Our target is a phosphoribosyl-ATP diphosphatase from an unclassified Hyphomicrobiales bacterium, possibly just one domain of it: MTALNQHDREVSSTLLRGADELHRLKLASANDPGRVAAPLEAVSAIDEIERLYAALDLVRADTNPRTAQLLEGGKRKMGQKLIEEASEVAFEGLRHRARGVVRESADLIYHLVVLWRECGVTPNEVWDEMRERVKTLGIAEKLPKRSRN

And here is our starting design, a minibinder of 75 residues: SEEKRGIRRISRDYNQKSADLAAKKAARGEGNATPEDKEADREIEDAMFDEFAQRIRNLVREMTPKILREPASAQ

In silico complex, binder last:
Amino acid sequence: MTALNQHDREVSSTLLRGADELHRLKLASANDPGRVAAPLEAVSAIDEIERLYAALDLVRADTNPRTAQLLEGGKRKMGQKLIEEASEVAFEGLRHRARGVVRESADLIYHLVVLWRECGVTPNEVWDEMRERVKTLGIAEKLPKRSRN
Amino acid sequence: SEEKRGIRRISRDYNQKSADLAAKKAARGEGNATPEDKEADREIEDAMFDEFAQRIRNLVREMTPKILREPASAQ
């Protein structure tokens, strides 16, 4: 508890610096549903993703032309952008460029949230899936091996 | 960097193919598309996306060992 609160303050500066904290806060929120109802002023990284998801309903071509164009582009365009950002994250990681990983991860998350909305998937459905996986692994279910191993 | 230029080139090629198909659709008139036209368009769009994804996968496979072999000062 104490270490998480200190970590929250250390990473709460910019979107680019928040990506690692987003991951940690998602896991904490998934394990405590009652805290998900906390006021939005008690900022968590999950709140930023949910704010983005909701804000996509308010996008107009005159105020957000690039996002409006992406939304009109459909799933193929959204998938293209998602794959591009994921590969950029991977390459920044391979080159040990932490700030690049932060920047590209923010771009990746943006495009992921756009795709969720296009497919009718809510952030809460994703969090529920992650929570169920934690419960399954905690029951000691071994993950099946894939052929690429 | 080589990998960033590679992503940009693959994206540019895909975007050009998408624009070419959009121009063909516009010239036909969207209300004039038969069911066969729509199926053919979808098949082309799917093939273009599959090629894009495969080219990105190949770029990652090619660049990973090259990056890992580079001296840290060169990165």
């Amino acid at each position: 508890m104490t270490a998480l609160n200190q970590h929250d303050r250390e990473v709460s500066s910019t979107l680019l610096r928040g990506a690692d904290e987003l991951h940690r806060l998602k896991l904490a929120s998934a394990n405590d549903p009652g805290r998900v109802a906390a006021p939005l002023e008690a900022v968590s990284a999950i709140d930023e993703i949910e704010r983005l998801y909701a804000a996509l309903d308010l996008v107009r071509a005159d105020t957000n032309p690039r996002t409006a164009q992406l939304l009109e582009g459909g799933k193929r365009k959204m998938g293209q952008k998602l794959i591009e950002e994921a590969s950029e994250v991977a390459f920044e990681g391979l080159r040990h460029r932490a700030r690049g990983v932060v920047r590209e991860s923010a771009d990746l998350i943006y495009h992921l949230v756009v795709l969720w909305r296009e497919c009718g998937v809510t952030p809460n459905e994703v969090w529920d899936e992650m929570r169920e996986r934690v419960k399954t692994l905690g029951i000691a279910e071994k993950l099946p091996k894939r052929s690429r191993n | 960097s080589e990998e960033k230029r590679g992503i940009r080139r693959i994206s540019r090629d895909y975007n050009q193919k998408s624009a070419d198909l959009a121009a063909k659709k516009a010239a036909r008139g969207e209300g004039n598309a038969t069911p066969e036209d729509k199926e053919a368009d979808r098949e082309i769009e799917d093939a273009m996306f599959d090629e894009f994804a495969q080219r990105i996968r190949n770029l990652v496979r090619e660049m990973t060992p090259k990056i890992l072999r580079e001296p840290a000062s060169a990165q």

The site is a helical stretch of the target. Arg76 stands at one end, Gln80, Ile83 and Glu84 occupy the middle, and Phe91, Leu94 and Arg95 form the far end. The binder lays two helices along it. Every structure and effect I describe comes from a computed prediction of the interface, and none has been measured. Each candidate makes a few swaps in the best design so far, which I call the reference.

We begin with N15A+I67V+E70Y, and the modelled interface deteriorates. In the reference, Asn15 hydrogen bonds to the target's Lys77 and Gln80, Ile67 rests against Phe91, Leu94 and Arg95, and Glu70 forms a salt bridge with Arg95. The swaps remove an amide, shorten a hydrophobic side chain and erase a charge. Any of these could matter, but the candidate cannot be placed reliably, so its new contacts are unknown.

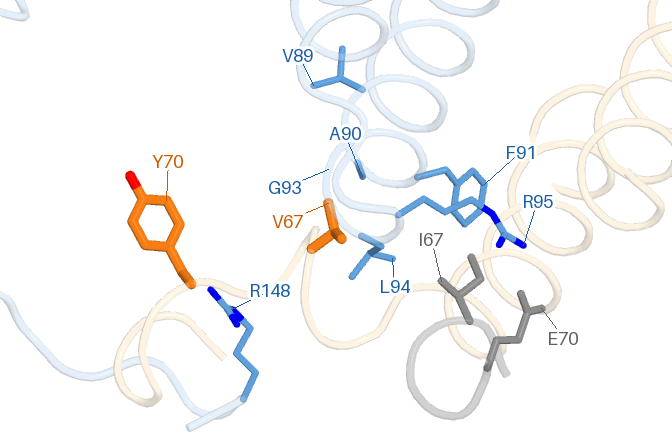
I67V+E70Y is overlaid on the reference pose near the target's Phe91, Leu94 and Arg95, with old side chains gray, new ones orange and target residues blue. The close-ups each come from a single predicted structure, whose polar contacts are dashed; the text goes by what most predictions agree on, which may be fewer bonds.

With S11L+L59M, the modelled interface also deteriorates. Ser11, on the binder's first helix, hydrogen bonds to the target's Glu84, while Leu59, on the second, lies against Phe91. Leucine cannot replace serine's hydrogen bond, a plausible cost, though there is no dependable structure to check.

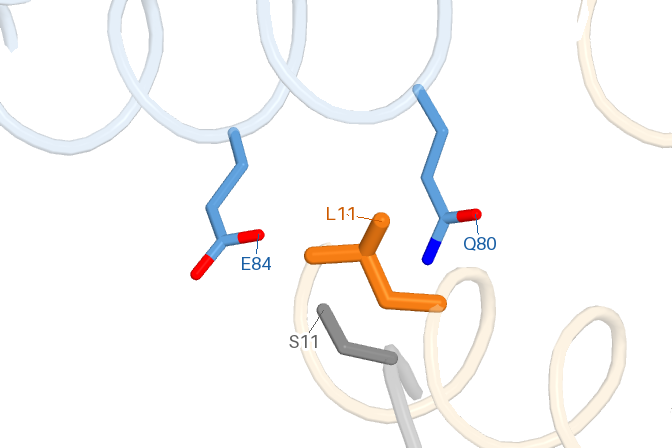
S11L is shown beside the target's Gln80 and Glu84.

Next comes Y14D+F49Q, and the interface deteriorates in the model. The binder's Tyr14 and Phe49 both meet the target's Gln80, and Phe49 also covers Arg76, Gly79 and Ile83. The candidate's placement is uncertain, but trading rings for smaller polar groups probably sacrifices that broad packing.

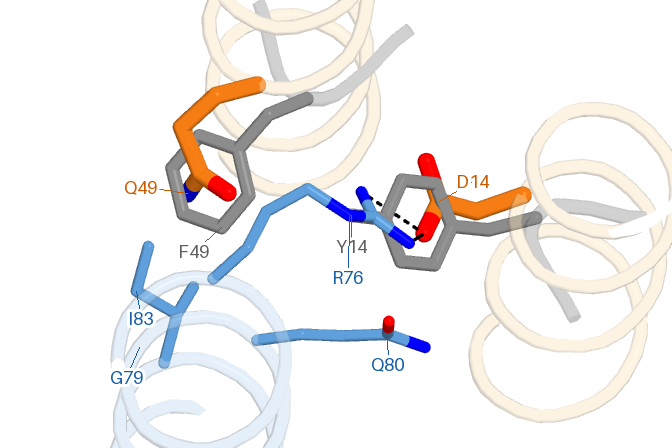
Y14D+F49Q appears with the target's Arg76, Gly79, Gln80 and Ile83.

What about I56L+T64F? The modelled interface deteriorates. In the reference, Ile56 touches the target's Ile83, and Thr64 touches Leu94. Both replacements are hydrophobic, like those partners, so shape or bulk may be the trouble. Without a trustworthy pose, that remains a guess.

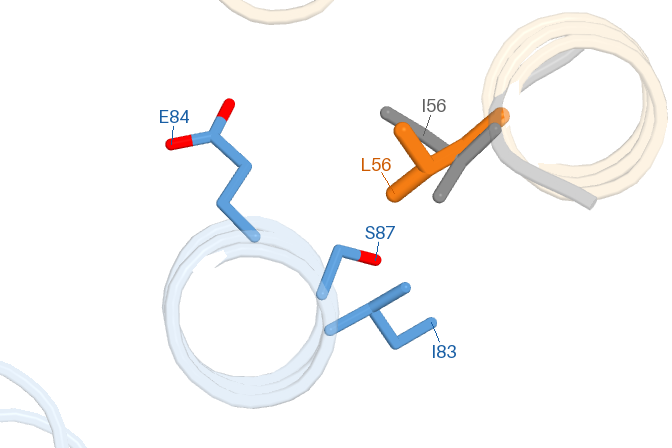
I56L is drawn with the target's Ile83, Glu84 and Ser87.

Under E3F+R42W+T64M, the modelled interface deteriorates again. Beforehand, the binder's Glu3 lies along the target's Phe91 and pairs with Arg95, Arg42 only grazes Arg76, and Thr64 meets Leu94. Losing the acid beside Arg95 is a reasonable suspect, but the new arrangement is unresolved and the swaps cannot be separated.

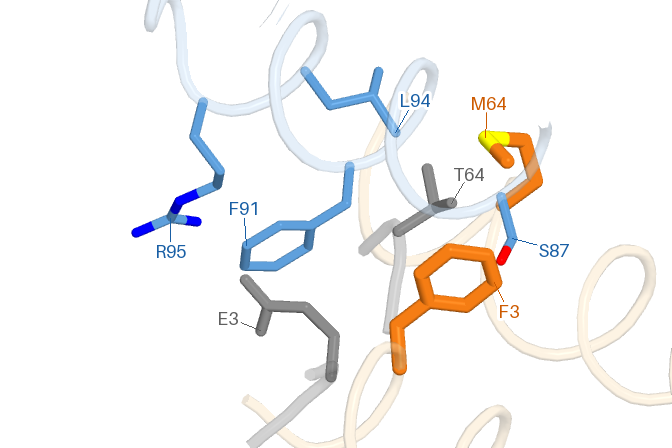
E3F+T64M is shown with the target's Phe91, Leu94 and Arg95.

Take E45D+I67M, for which the modelled interface deteriorates. The binder's Glu45 leans on the target's Arg76 and forms a salt bridge with it. Aspartate keeps the charge with less reach, while methionine puts a more flexible chain where Ile67 meets the target's far end. These are mild changes, yet the prediction no longer settles on a pose.

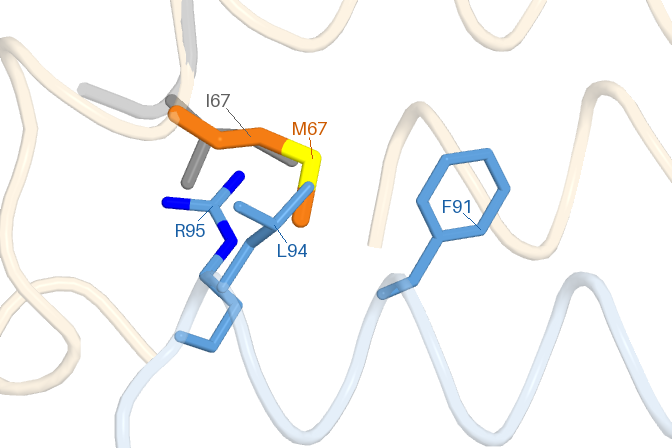
I67M appears among the target's Phe91, Leu94 and Arg95.

Now R42E+I56M: the modelled interface improves. Where Arg42 brushed the target's Arg76, positive beside positive, Glu42 makes a salt bridge. Met56 keeps isoleucine's contact with the target's Ile83 and extends to Glu84 and Ser87. Elsewhere, the binder's Lys4 gains a salt bridge to Glu92, and its Ser11 a hydrogen bond to Gln80. Better charge matching and a more adaptable side chain may both contribute. We carry both swaps forward in a new reference.

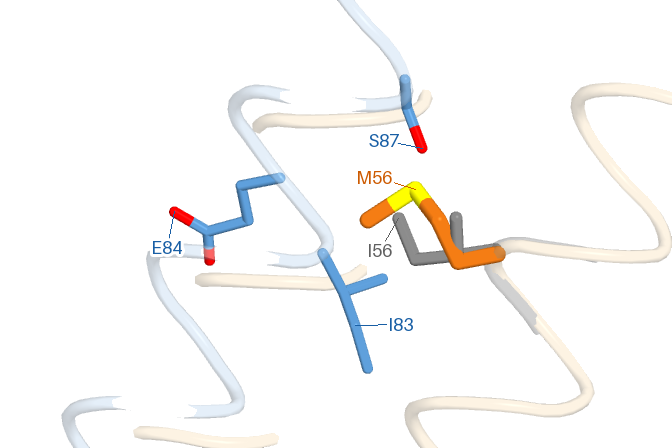
I56M is shown against the target's Ile83, Glu84 and Ser87.

With S18T+E45A+S73A, the modelled interface improves further. Binder positions 18 and 73 have no lasting contact with the target, before or after. Ala45 still touches the target's Arg76 but gives up the salt bridge, so the contacts do not explain the gain. Perhaps, with the binder's Glu42 and Asp46 already serving that arginine, another acid is unnecessary. This candidate becomes the reference.

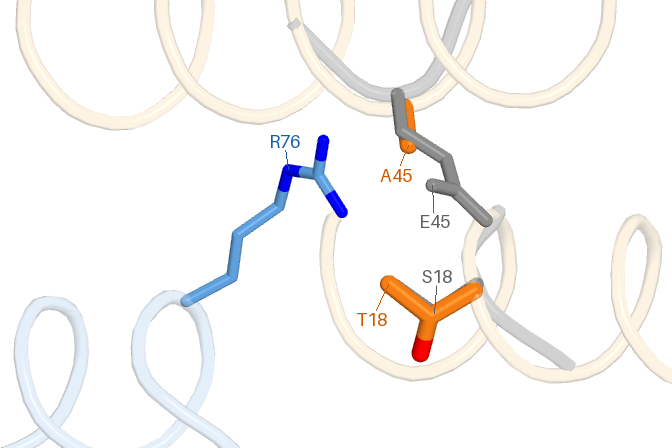
S18T+E45A is drawn with the target's Arg76.

Then comes F49D+L59F, and the modelled interface deteriorates sharply. Asp49 forms a salt bridge with the target's Arg76, but abandons the ring's contacts with Gly79, Gln80 and Ile83. Phe59 meets the target's Phe91, as leucine did. On the binder's first helix, Ser11 loses its bond to Gln80, while Lys4 picks up Glu104 and Ile7 picks up Glu84. My reading is that added salt bridges do not repay the lost aromatic packing, though Phe59 may share the blame.

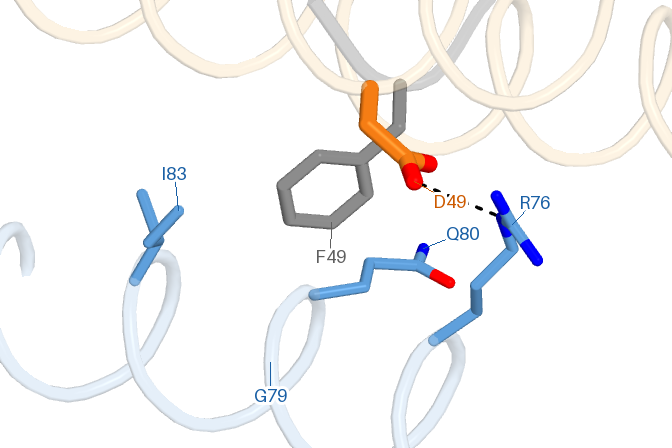
F49D appears beside the target's Arg76, Gly79, Gln80 and Ile83.

E3Y+M56R brings a large deterioration of the modelled interface. Tyrosine removes the charge that pairs Glu3 with the target's Arg95, and arginine introduces a charge where Met56 rests on the target's Ile83 and Ser87. Either could be damaging, and no reliable placement emerges.

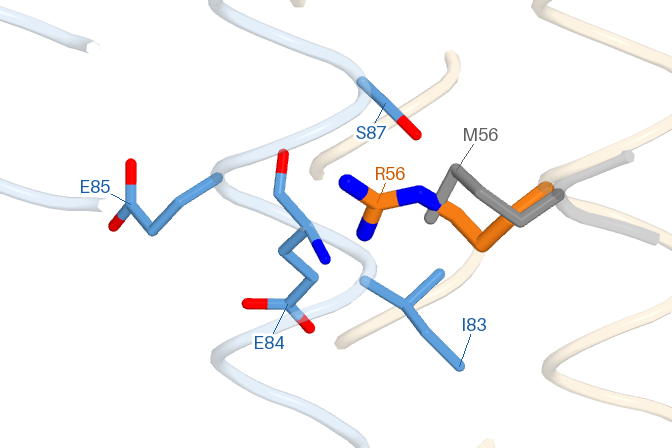
M56R is overlaid on the reference pose near the target's Ile83, Glu84 and Ser87.

For E42D+I67M+E70Q, the modelled interface deteriorates. The shorter Asp42 hardly reaches the target's Arg76, and neutral Gln70 only skims Arg95, so both salt bridges disappear. The binder's Ser11 also lets go of Gln80. Met67 keeps the same partners as isoleucine, which suggests that the lost charge pairs are the likelier cause. Notice that keeping a charge need not keep a salt bridge.

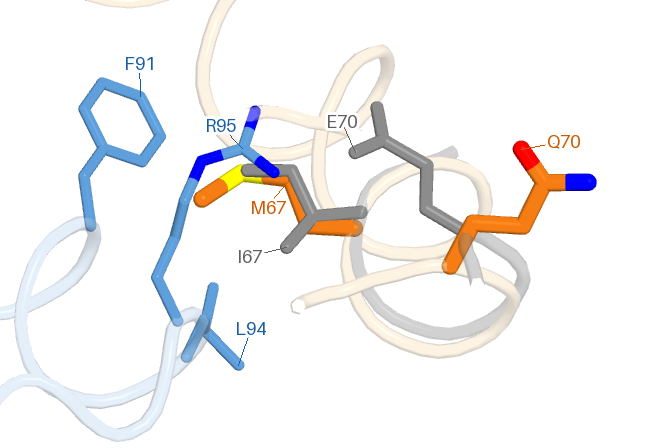
I67M+E70Q is shown near the target's Phe91, Leu94 and Arg95, with the reference binder overlaid on the new pose.

Consider A45E+F49V+F52W, where the modelled interface deteriorates severely. Position 45 regains its original acid beside the target's Arg76. Valine is much smaller than Phe49, and tryptophan is bulkier than Phe52, which sits against the target's Gln80, Ile83 and Glu84. Reshaping both rings' positions may spoil the central fit, although the pose is too uncertain to show it.

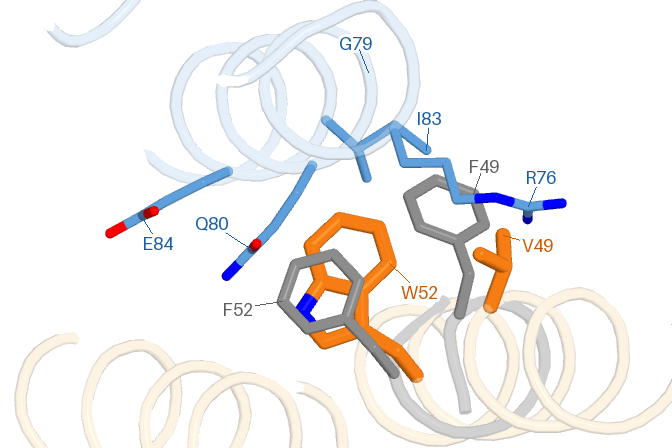
F49V+F52W is drawn with the target's Arg76, Gly79, Gln80, Ile83 and Glu84.

And E3H+E70D? The modelled interface deteriorates by a wide margin. In the reference, both glutamates form salt bridges with the target's Arg95. His3 stays against Phe91 and touches Arg95, but offers it a hydrogen bond instead, while Asp70 loses steady contact altogether. The backbone of the binder's Ala74 gains a hydrogen bond to Arg95, and Ser11 loses its bond to Gln80. Apparently, hydrogen bonds are a poor substitute for acids at this arginine.

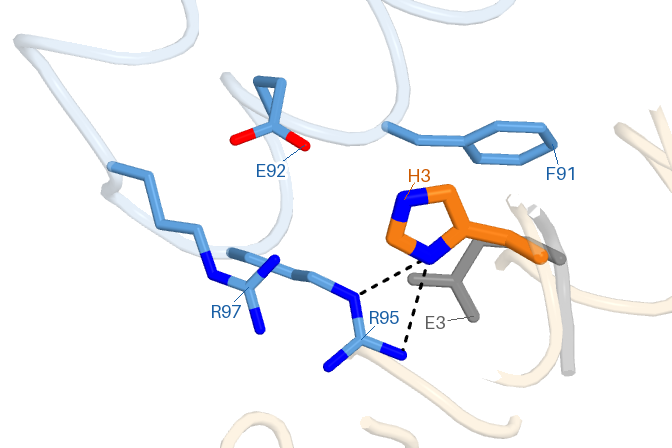
E3H appears with the target's Phe91, Glu92, Arg95 and Arg97.

With E39D+M56L, we see the modelled interface deteriorate. Binder position 39 has no stable target contact in either form. Leu56 touches the target's Ile83 and Ser87, as methionine does in this reference, and Glu84 as well. The contacts offer no clear explanation, though both candidates carrying leucine here have fallen short.

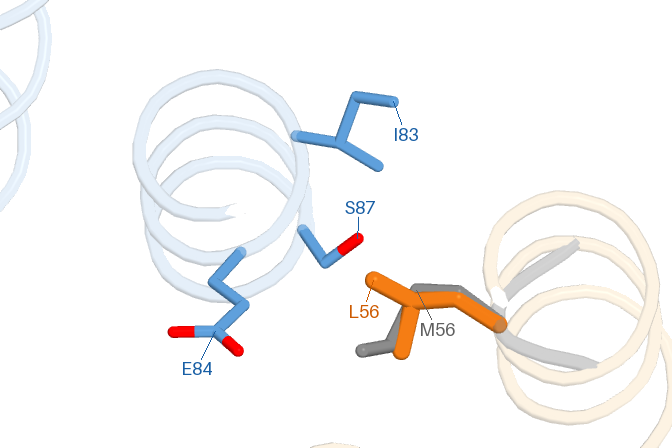
M56L is shown by the target's Ile83, Glu84 and Ser87, with the reference binder overlaid on the new pose.

Moving to D46Y+T64L, the modelled interface deteriorates greatly. Tyrosine cannot supply Asp46's salt bridge to the target's Arg76, and leucine enlarges the side chain facing Leu94. Lost charge or crowding could be responsible, but we have no credible pose to decide between them.

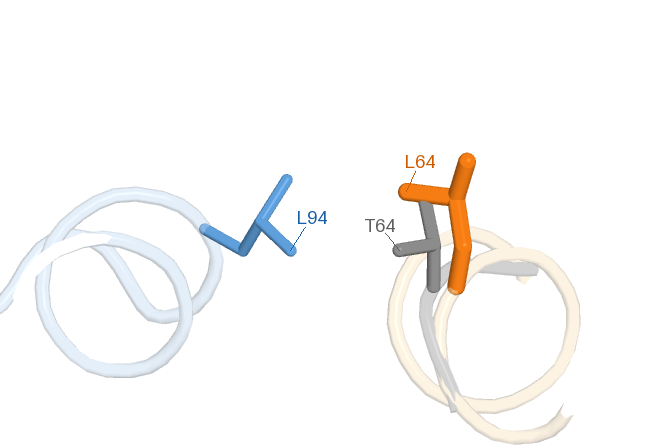
T64L is drawn next to the target's Leu94.

For M63Q+P71V, the modelled interface improves greatly. Gln63 lies against the target's Phe91, just as methionine did. Pro71 had no steady contact, whereas Val71 lightly brushes the target's Leu94, Arg95 and His96. Meanwhile, the binder's Met56 loses touch with Ser87. Such small shifts hardly account for the gain. Proline lacks the backbone hydrogen that a helix uses for bonding, so replacing it may steady the segment bearing Ile67 and Glu70, but neither swap is tested alone. Both enter the reference.

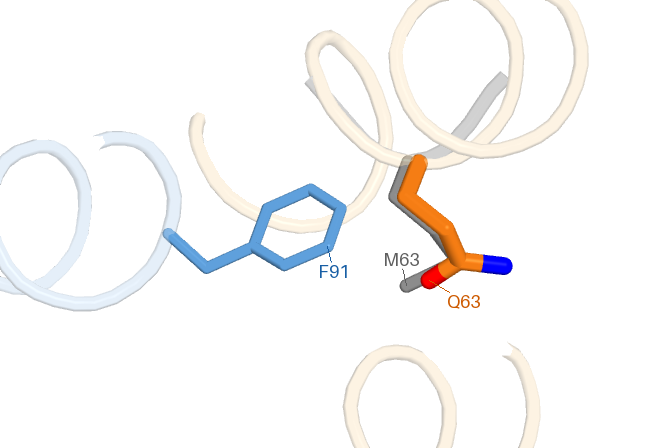
M63Q appears beside the target's Phe91.

With F49E+V60Y, the modelled interface deteriorates steeply. Phe49 in this reference covers the target's Arg76, Gly79 and Gln80, while Glu49 retains only Arg76, with a salt bridge. Tyr60 keeps valine's contact with the target's Phe91, and the binder's Asn15 gains a hydrogen bond to Lys77. An acid again seems unable to replace the ring, though the larger Tyr60 could also contribute.

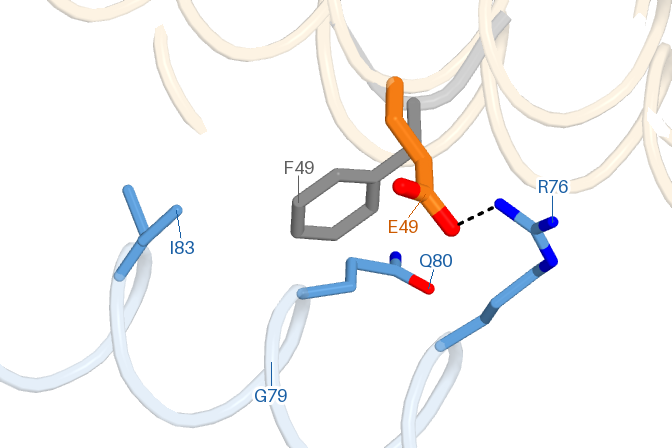
F49E is shown with the target's Arg76, Gly79, Gln80 and Ile83.

The best design overall therefore carries S18T+R42E+E45A+I56M+M63Q+P71V+S73A. Its interface is confidently predicted and much improved over the start.

Here is its sequence: SEEKRGIRRISRDYNQKTADLAAKKAARGEGNATPEDKEADEEIADAMFDEFAQRMRNLVREQTPKILREVAAAQ

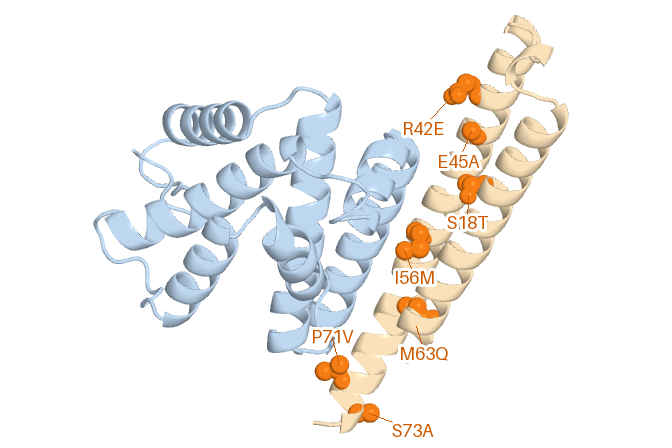
The whole final complex has the target in pale blue and the binder in pale orange, with side chains that differ from the start as orange spheres.

So what does this target want? Since the swaps always come in groups, these lessons are inferences. The predictions favor acids at both ends of the site: the binder's Glu42 and Asp46 for the target's Arg76, and its Glu3 and Glu70 for Arg95. Glutamate's reach appears useful at 42 and 70, while alanine suffices at 45.

In the middle, they favor the binder's Tyr14, Phe49 and Phe52 as rings around the target's Gln80, with Ser11 and Asn15 supplying hydrogen bonds, and Met56 against the target's Ile83. At the far end, the binder's Ile7, Leu59, Val60 and Ile67 give the target's Phe91 hydrophobic neighbours, joined by Gln63. A small threonine at 64 faces the target's Leu94, and valine replaces proline at 71.

The predictions argue against shortening or neutralizing the acids that remain at those arginines, trading Phe49 for a smaller or charged residue, putting leucine or arginine at 56, and adding bulk at 64.